The target was the transition state regulator Abh, from Bacillaceae.

Target sequence: MKSTGILRKVDQLGRIVIPIELRRVLGIETTDALEIFVENDAVILKKYTPRMTCQVTGDVSSRNISLAGGNIVLSPEAAKDVLEQLREVVEGD

Starting minibinder: SEEEEEEEDEEDLEEEIMINVKIAKAMGSEYAEEYVRLYKKALRLAKKKGLKGIARVPLKFILIALKRTGGKMSPREALRKMIKELEKALEEQ

In silico complex, binder last:
Amino acid sequence: MKSTGILRKVDQLGRIVIPIELRRVLGIETTDALEIFVENDAVILKKYTPRMTCQVTGDVSSRNISLAGGNIVLSPEAAKDVLEQLREVVEGD
Amino acid sequence: SEEEEEEEDEEDLEEEIMINVKIAKAMGSEYAEEYVRLYKKALRLAKKKGLKGIARVPLKFILIALKRTGGKMSPREALRKMIKELEKALEEQ
Repeated sequence: MKSTGILRKVDQLGRIVIPIELRRVLGIETTDALEIFVENDAVILKKYTPRMTCQVTGDVSSRNISLAGGNIVLSPEAAKDVLEQLREVVEGD
Repeated sequence: SEEEEEEEDEEDLEEEIMINVKIAKAMGSEYAEEYVRLYKKALRLAKKKGLKGIARVPLKFILIALKRTGGKMSPREALRKMIKELEKALEEQ
């Protein structure tokens, strides 16, 4: 673990500013999720990247569609096929 | 093997659906049996077409619909809402 020499205060609402230089180095953008870990007496923040593995094809891609809070992950191609199947289930006899 | 893993996943999904159907019945759902019927229909359609992998995702949609609504909404209505969610996600690609 290496010190950056940077200090930030925790405010009244428990917020802390992540320095912009660290955000740039780590590729942290506005609206990104951070996963929070505790190790001994340290708080660790890691950029959260959900696994985007298609449940049909096994492909991992940023193009995959995530639904239902991540419970359903499909490639765009598989999603079109699933959509047709869902329509048949709902509308057929 | 991959085929054996798919069969185990099917059994787990069916078991989870049936558990949630029992819970919905206990909570007074009037649609619980309709979820069972739609699940069986979706499974028959998938098997008739010889579909694997992708055919199992519509079954997962039925489970999620049951969990979201507690069985208080008909499965067809709940799935139509999820179809719209999927359509919107595809348009955003």

Every structure here was computed, and every effect on binding was judged from those models rather than measured.

We began with the starting design as the reference, the running best against which each round was compared. Round 1 made L38V and E85F. In the binder's second helix, L38 had packed on target V89, while E85, in the fourth, had only grazed target L67. Checked in silico, the pair looked like a downgrade. F85 settled against L67, but V38 hardly reached V89, and binder Q93 left target I65. Shortening residue 38 may have cost more than the ring supplied.

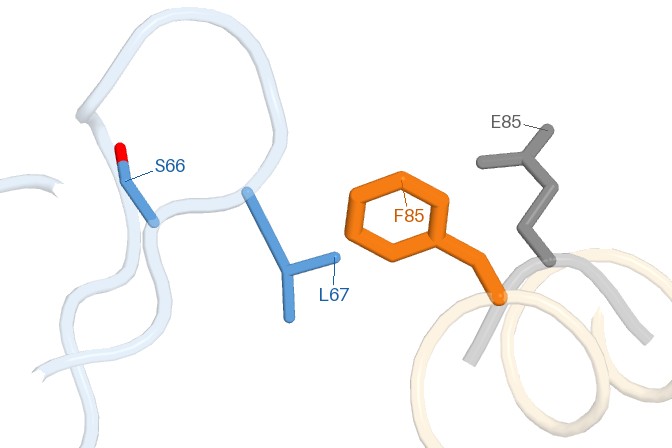
E85F beside target S66 and L67, with the old side chain gray, the new one orange and target residues blue. These views use one predicted model apiece and draw its polar contacts as dashes; the text goes by what most predictions agree on, which may be fewer bonds.

Round 2 tried L79M, at a fourth-helix leucine that had rested on target V90. With it in the reference, predicted binding held steady. Methionine kept that contact, so one flexible hydrophobic side chain apparently served as well as another. We kept leucine.

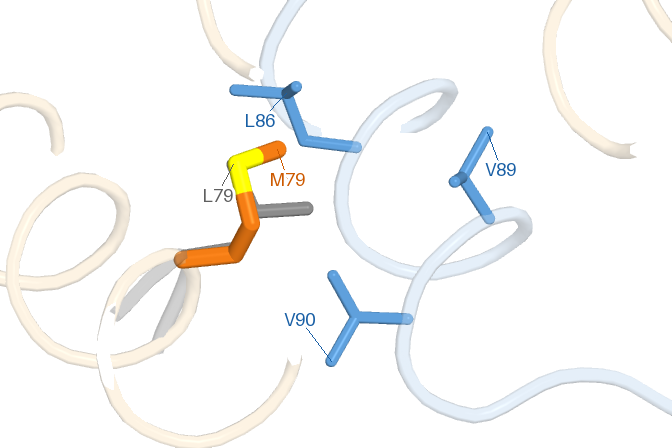
L79M with target L86, V89 and V90.

Round 3 combined A55E and V57P in the third helix. A55 had brushed target Q85, and V57 had packed on target L74 and V82. The prediction: no change in binding. E55 stayed peripheral, while P57 kept V82 and exchanged L74 for target V56. Proline's ring could apparently stand in for valine here, but neither substitution was kept.

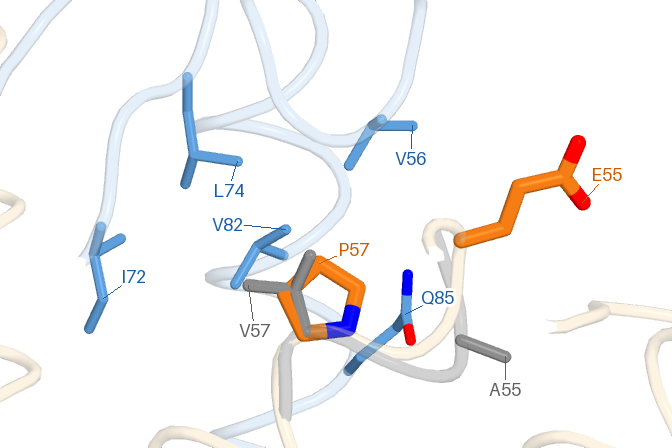
V57P and A55E with target V56, I72, L74, V82 and Q85.

Round 4 returned to the glutamate at the fringe of target L67, with E85R alone. In silico, it looked like a wash. The arginine found no lasting partner on the target, which probably explains why reversing the charge mattered so little.

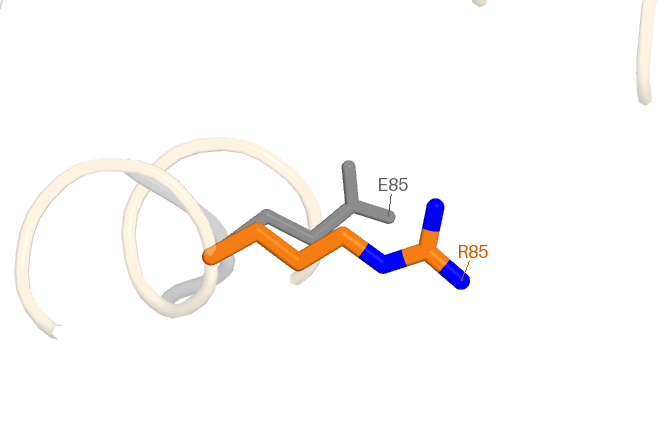
E85R, with no target residue close enough to be drawn.

Round 5 paired G53A with L86A. Binder G53, in the third helix, had skimmed target V56, and binder L86, in the fourth, had packed on target L67 and L83. When both went into the reference, predicted binding improved. The alanines kept those same contacts, while binder V57, P58 and F61 gained packing on target I72, L86 and L67, respectively. Alanine may have steadied the helix at 53 or relieved crowding at 86, though we could not separate the effects. This became the reference.

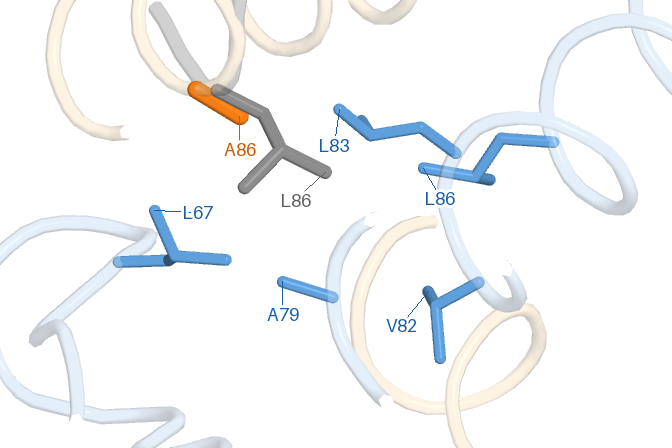
L86A with target L67, A79, V82, L83 and L86.

Round 6 made L38F and L45A in the second helix. Both leucines had packed on target V89, and L45 on target E88 as well. The modelled result: much the same binding. F38 only grazed target V89 and V90, and A45 had no stable contact. Packing along this edge seemed to have some slack, but we retained both leucines.

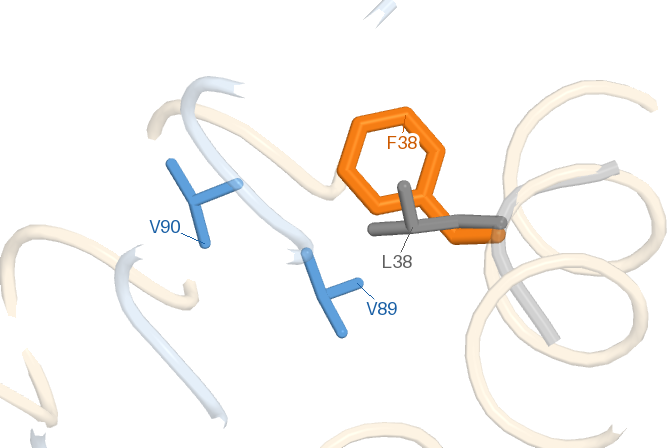
L38F with target V89 and V90.

Round 7 tested K41H on the same helix. The lysine had packed on target V89 and hydrogen-bonded to the backbone of V89 and G92. The computed comparison looked like a draw. Histidine gave up those bonds but lay against target V89, G92 and D93, and the broader packing may have compensated. Lysine stayed.

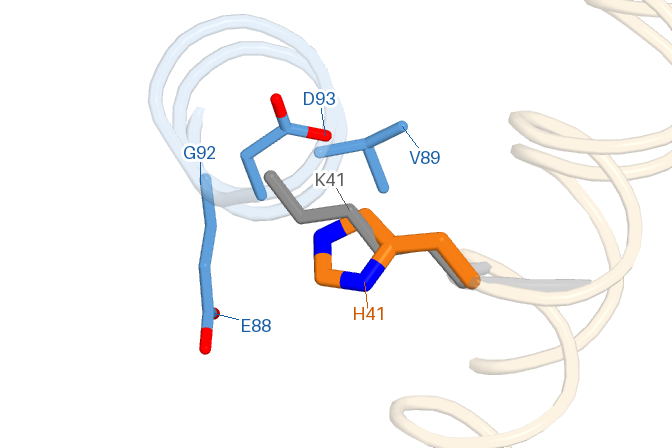
K41H with target E88, V89, G92 and D93.

Round 8 brought M82R to the fourth helix, where methionine had leaned on target A68. With arginine in place, predicted binding stayed level. R82 still packed on A68, presumably through the hydrocarbon part of its side chain. Binder K41 and R68 also gained hydrogen bonds to the target backbone, without evident benefit, and the reference stood.

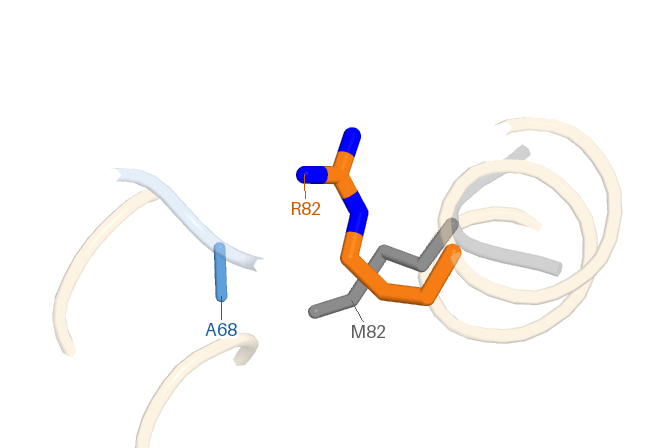
M82R beside target A68.

Round 9 revisited L38F, now with K60P. L38 had packed on target V89, and K60, in the third helix, had lightly touched target Q55 and I72. The prediction: a worse binder. F38 held on to V89 and P60 brushed I72, but binder I54 lost its packing on target V56, D81 and V82. Proline lacks the amide hydrogen a helix needs, so it may have distorted this stretch. Since L38F had been tolerated in round 6, proline was the likelier cause, although it was never tested alone.

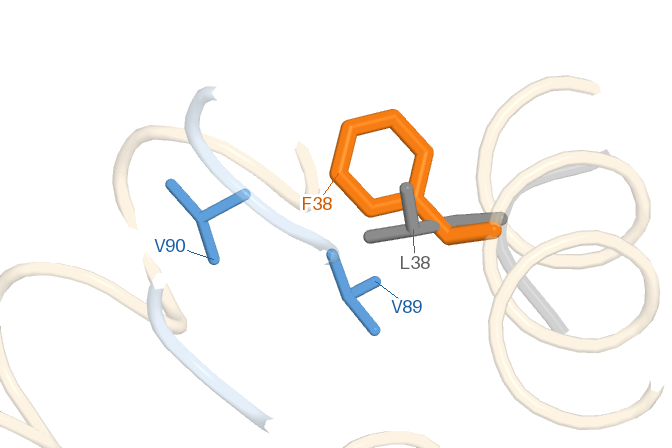
L38F, this time from round 9, with target V89 and V90.

Round 10 tried L90F near the end of the fourth helix. The leucine had nestled among target I65, P76, A79 and K80. Checked in the model, this looked like a step down. Phenylalanine kept the others but lost A79, and binder I83 came away from target L83. The flat, larger ring probably seated less well in the hollow and nudged the helix outward.

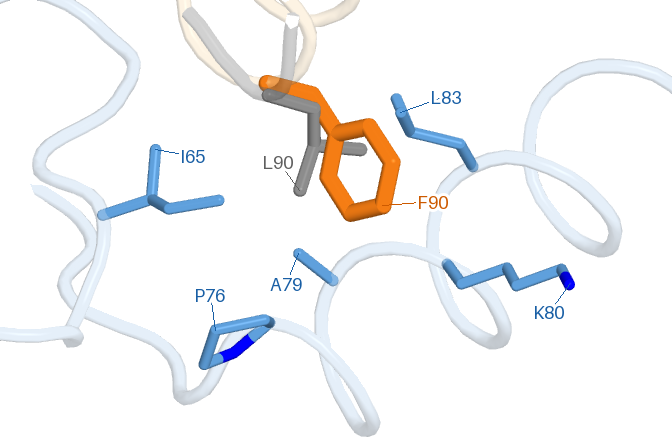
L90F with target I65, P76, A79, K80 and L83.

Round 11 combined V57M and F61L, a turn apart on the third helix. V57 had packed on target I72, L74 and V82, and F61 had spanned target L67, I72, V82 and L86. When the pair was introduced, predicted binding declined. M57 lost L74, and L61 reached only target L86. Leucine was probably too small to cover that hydrophobic surface, though methionine may have shared the responsibility.

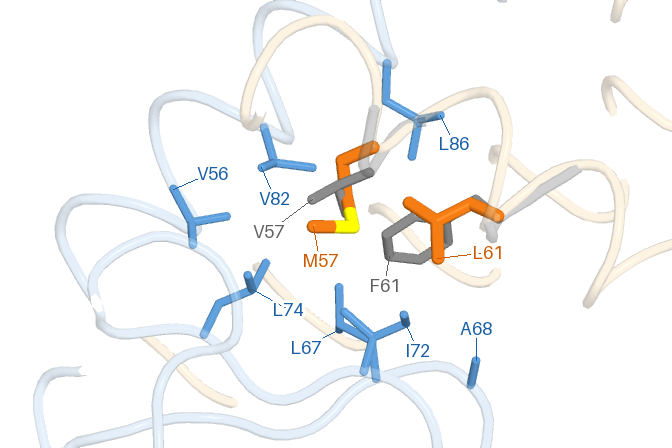
F61L and V57M with target V56, L67, A68, I72, L74, V82 and L86.

Round 12 changed that same broadly packed phenylalanine alone, with F61N. The computed outcome: a far worse binder. Like leucine, asparagine retained only target L86, but it also put a polar amide among hydrocarbon side chains. Lost packing and a poorly satisfied polar group would together explain so large a drop.

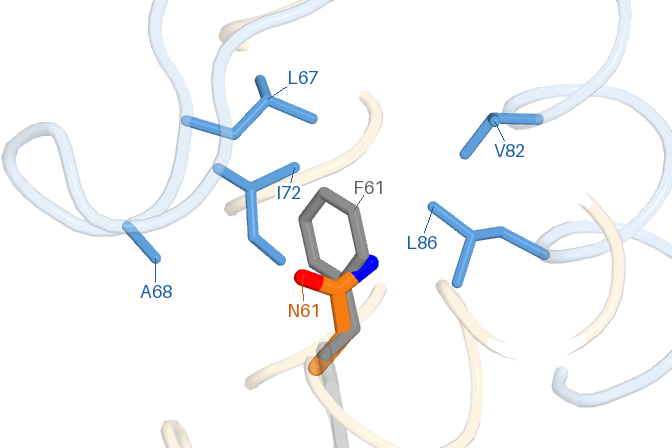
F61N with target L67, A68, I72, V82 and L86.

Round 13 made F61Y and I83M. F61 still covered target L67, I72, V82 and L86, and binder I83, in the fourth helix, had packed on target L83, L86 and R87. In silico, this looked like an upgrade. Tyrosine kept all of phenylalanine's partners except L67, and methionine kept all of isoleucine's. Binder K49 and the backbone of binder I54 gained hydrogen bonds to target Q85. Preserving the aromatic ring while adding flexibility at 83 may have let the helices settle better, but neither substitution could claim the gain alone. Both entered the reference.

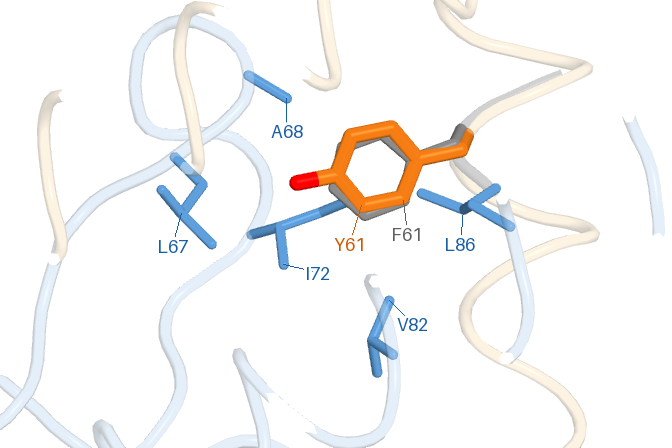
F61Y with target L67, A68, I72, V82 and L86.

Round 14 tested L38H by itself, again at the leucine lying on target V89. With histidine there, modelled binding weakened. It scarcely touched V89, and the hydrogen bond from binder K49 to target Q85 disappeared. A polar ring was probably a poor partner for valine. Contact loss alone could not explain it, because the nonpolar F38 had been similarly loose in round 6 with no overall penalty.

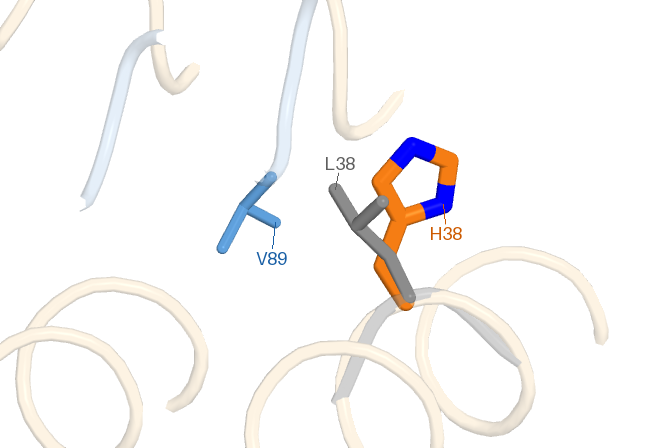
L38H beside target V89, with the old binder laid onto the new pose.

Round 15 made P58I within the third helix, where proline had packed on target Q85 and L86. The prediction: a better binder. Isoleucine kept both partners, and binder I54 gained packing on target V82 and Q85, although it lost its backbone hydrogen bond to Q85 and its contact with target A78. Isoleucine restored an amide hydrogen to the helix and offered more hydrophobic surface, either of which might have helped. This became the reference.

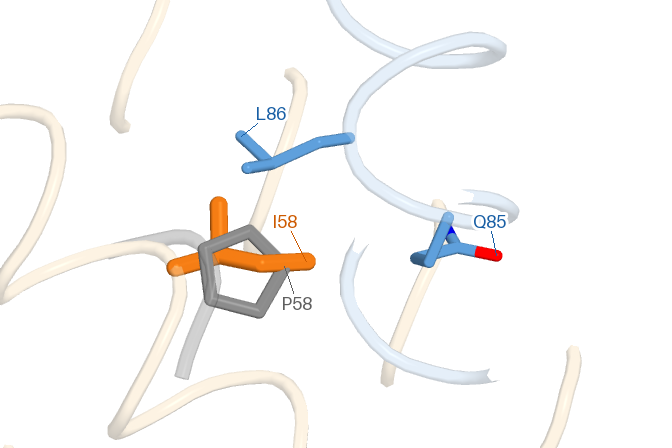
P58I with target Q85 and L86.

Round 16 combined K41R and I54R. K41 had packed on target V89 and bonded to the backbone of V89 and G92, while I54 had packed on target V56, V82 and Q85. Checked computationally, the pair looked like a downgrade. R41 formed a salt bridge with target D93, and R54 formed one with target D81, but R54 let go of V56 and V82. Exposed charge pairs compete with water, and these probably failed to repay the lost hydrophobic packing.

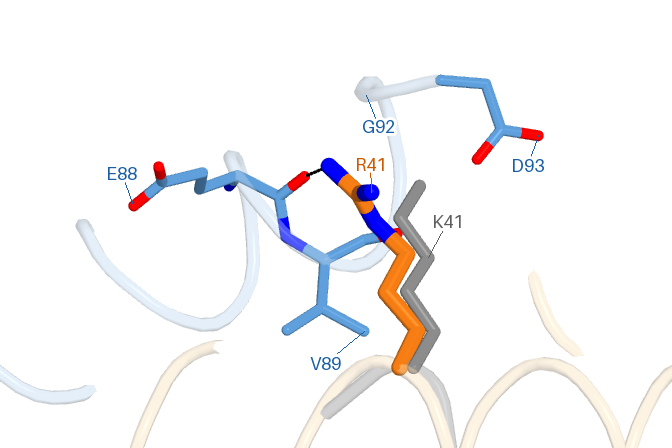
K41R with target E88, V89, G92 and D93.

Round 17 paired K41R with I64V. K41 had the same hold on target V89 and G92, and I64, in the third helix, had packed on target N71 and I72. When these were introduced, predicted binding held steady. R41 hydrogen-bonded to the backbone of target E88, V89 and G92, while V64 kept N71 and traded I72 for target A68. Arginine thus seemed acceptable at 41, pointing to I54R as the likelier liability in round 16. Neither substitution was kept.

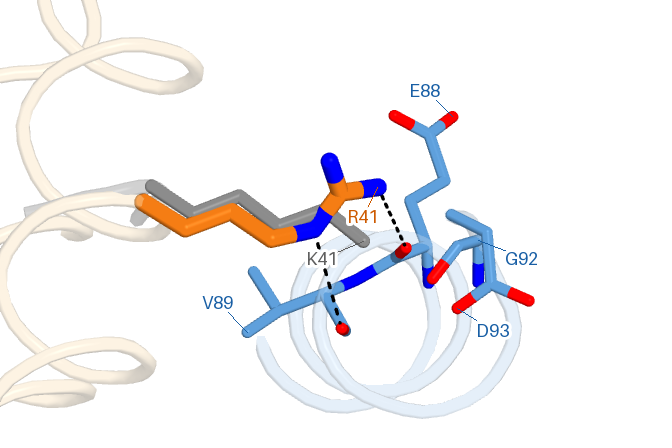
K41R, this time from round 17, with target E88, V89, G92 and D93.

The best design overall was therefore the one from round 15, carrying G53A, P58I, F61Y, I83M and L86A. Its interface was modelled with confidence, and it was predicted to bind far better than the starting design.

Final sequence: SEEEEEEEDEEDLEEEIMINVKIAKAMGSEYAEEYVRLYKKALRLAKKKGLKAIARVILKYILIALKRTGGKMSPREALRKMMKEAEKALEEQ

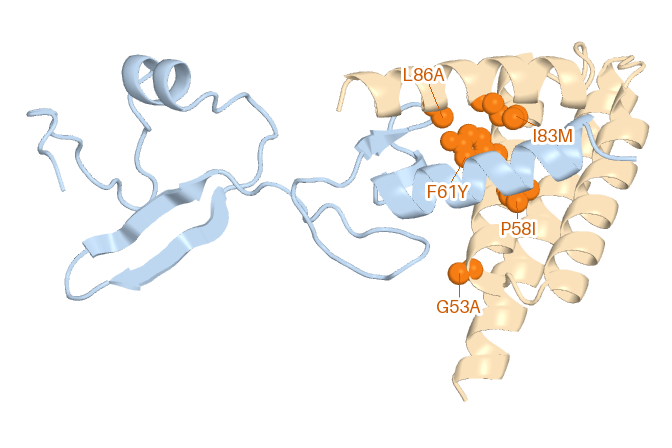
The whole final complex, with the target pale blue, the binder pale orange and side chains that differ from the start as orange spheres.

So what did this target want? The predictions favored hydrophobic coverage of its strand residues I65, L67, I72 and L74 and of the helix face bearing V82, L83, L86, V89 and V90. The binder's third and fourth helices carried most of that. They did best with an aromatic ring at 61, isoleucine at 54 and 58, and a compact side chain such as valine at 57. Leucine suited 90, and methionine at 83 and alanine at 53 and 86 arrived in favorable pairs. Along the edge, leucine was the safe choice at binder 38, lysine or arginine at 41 could bond to the target's backbone, and binder 79, 82 and 85 tolerated change.

The predictions argued against a smaller or small polar side chain at binder 61, phenylalanine at 90 and histidine at 38. More tentatively, they disfavored proline at 58 or 60, though it was tolerated at 57, and giving up hydrophobic packing at 54 for a salt bridge.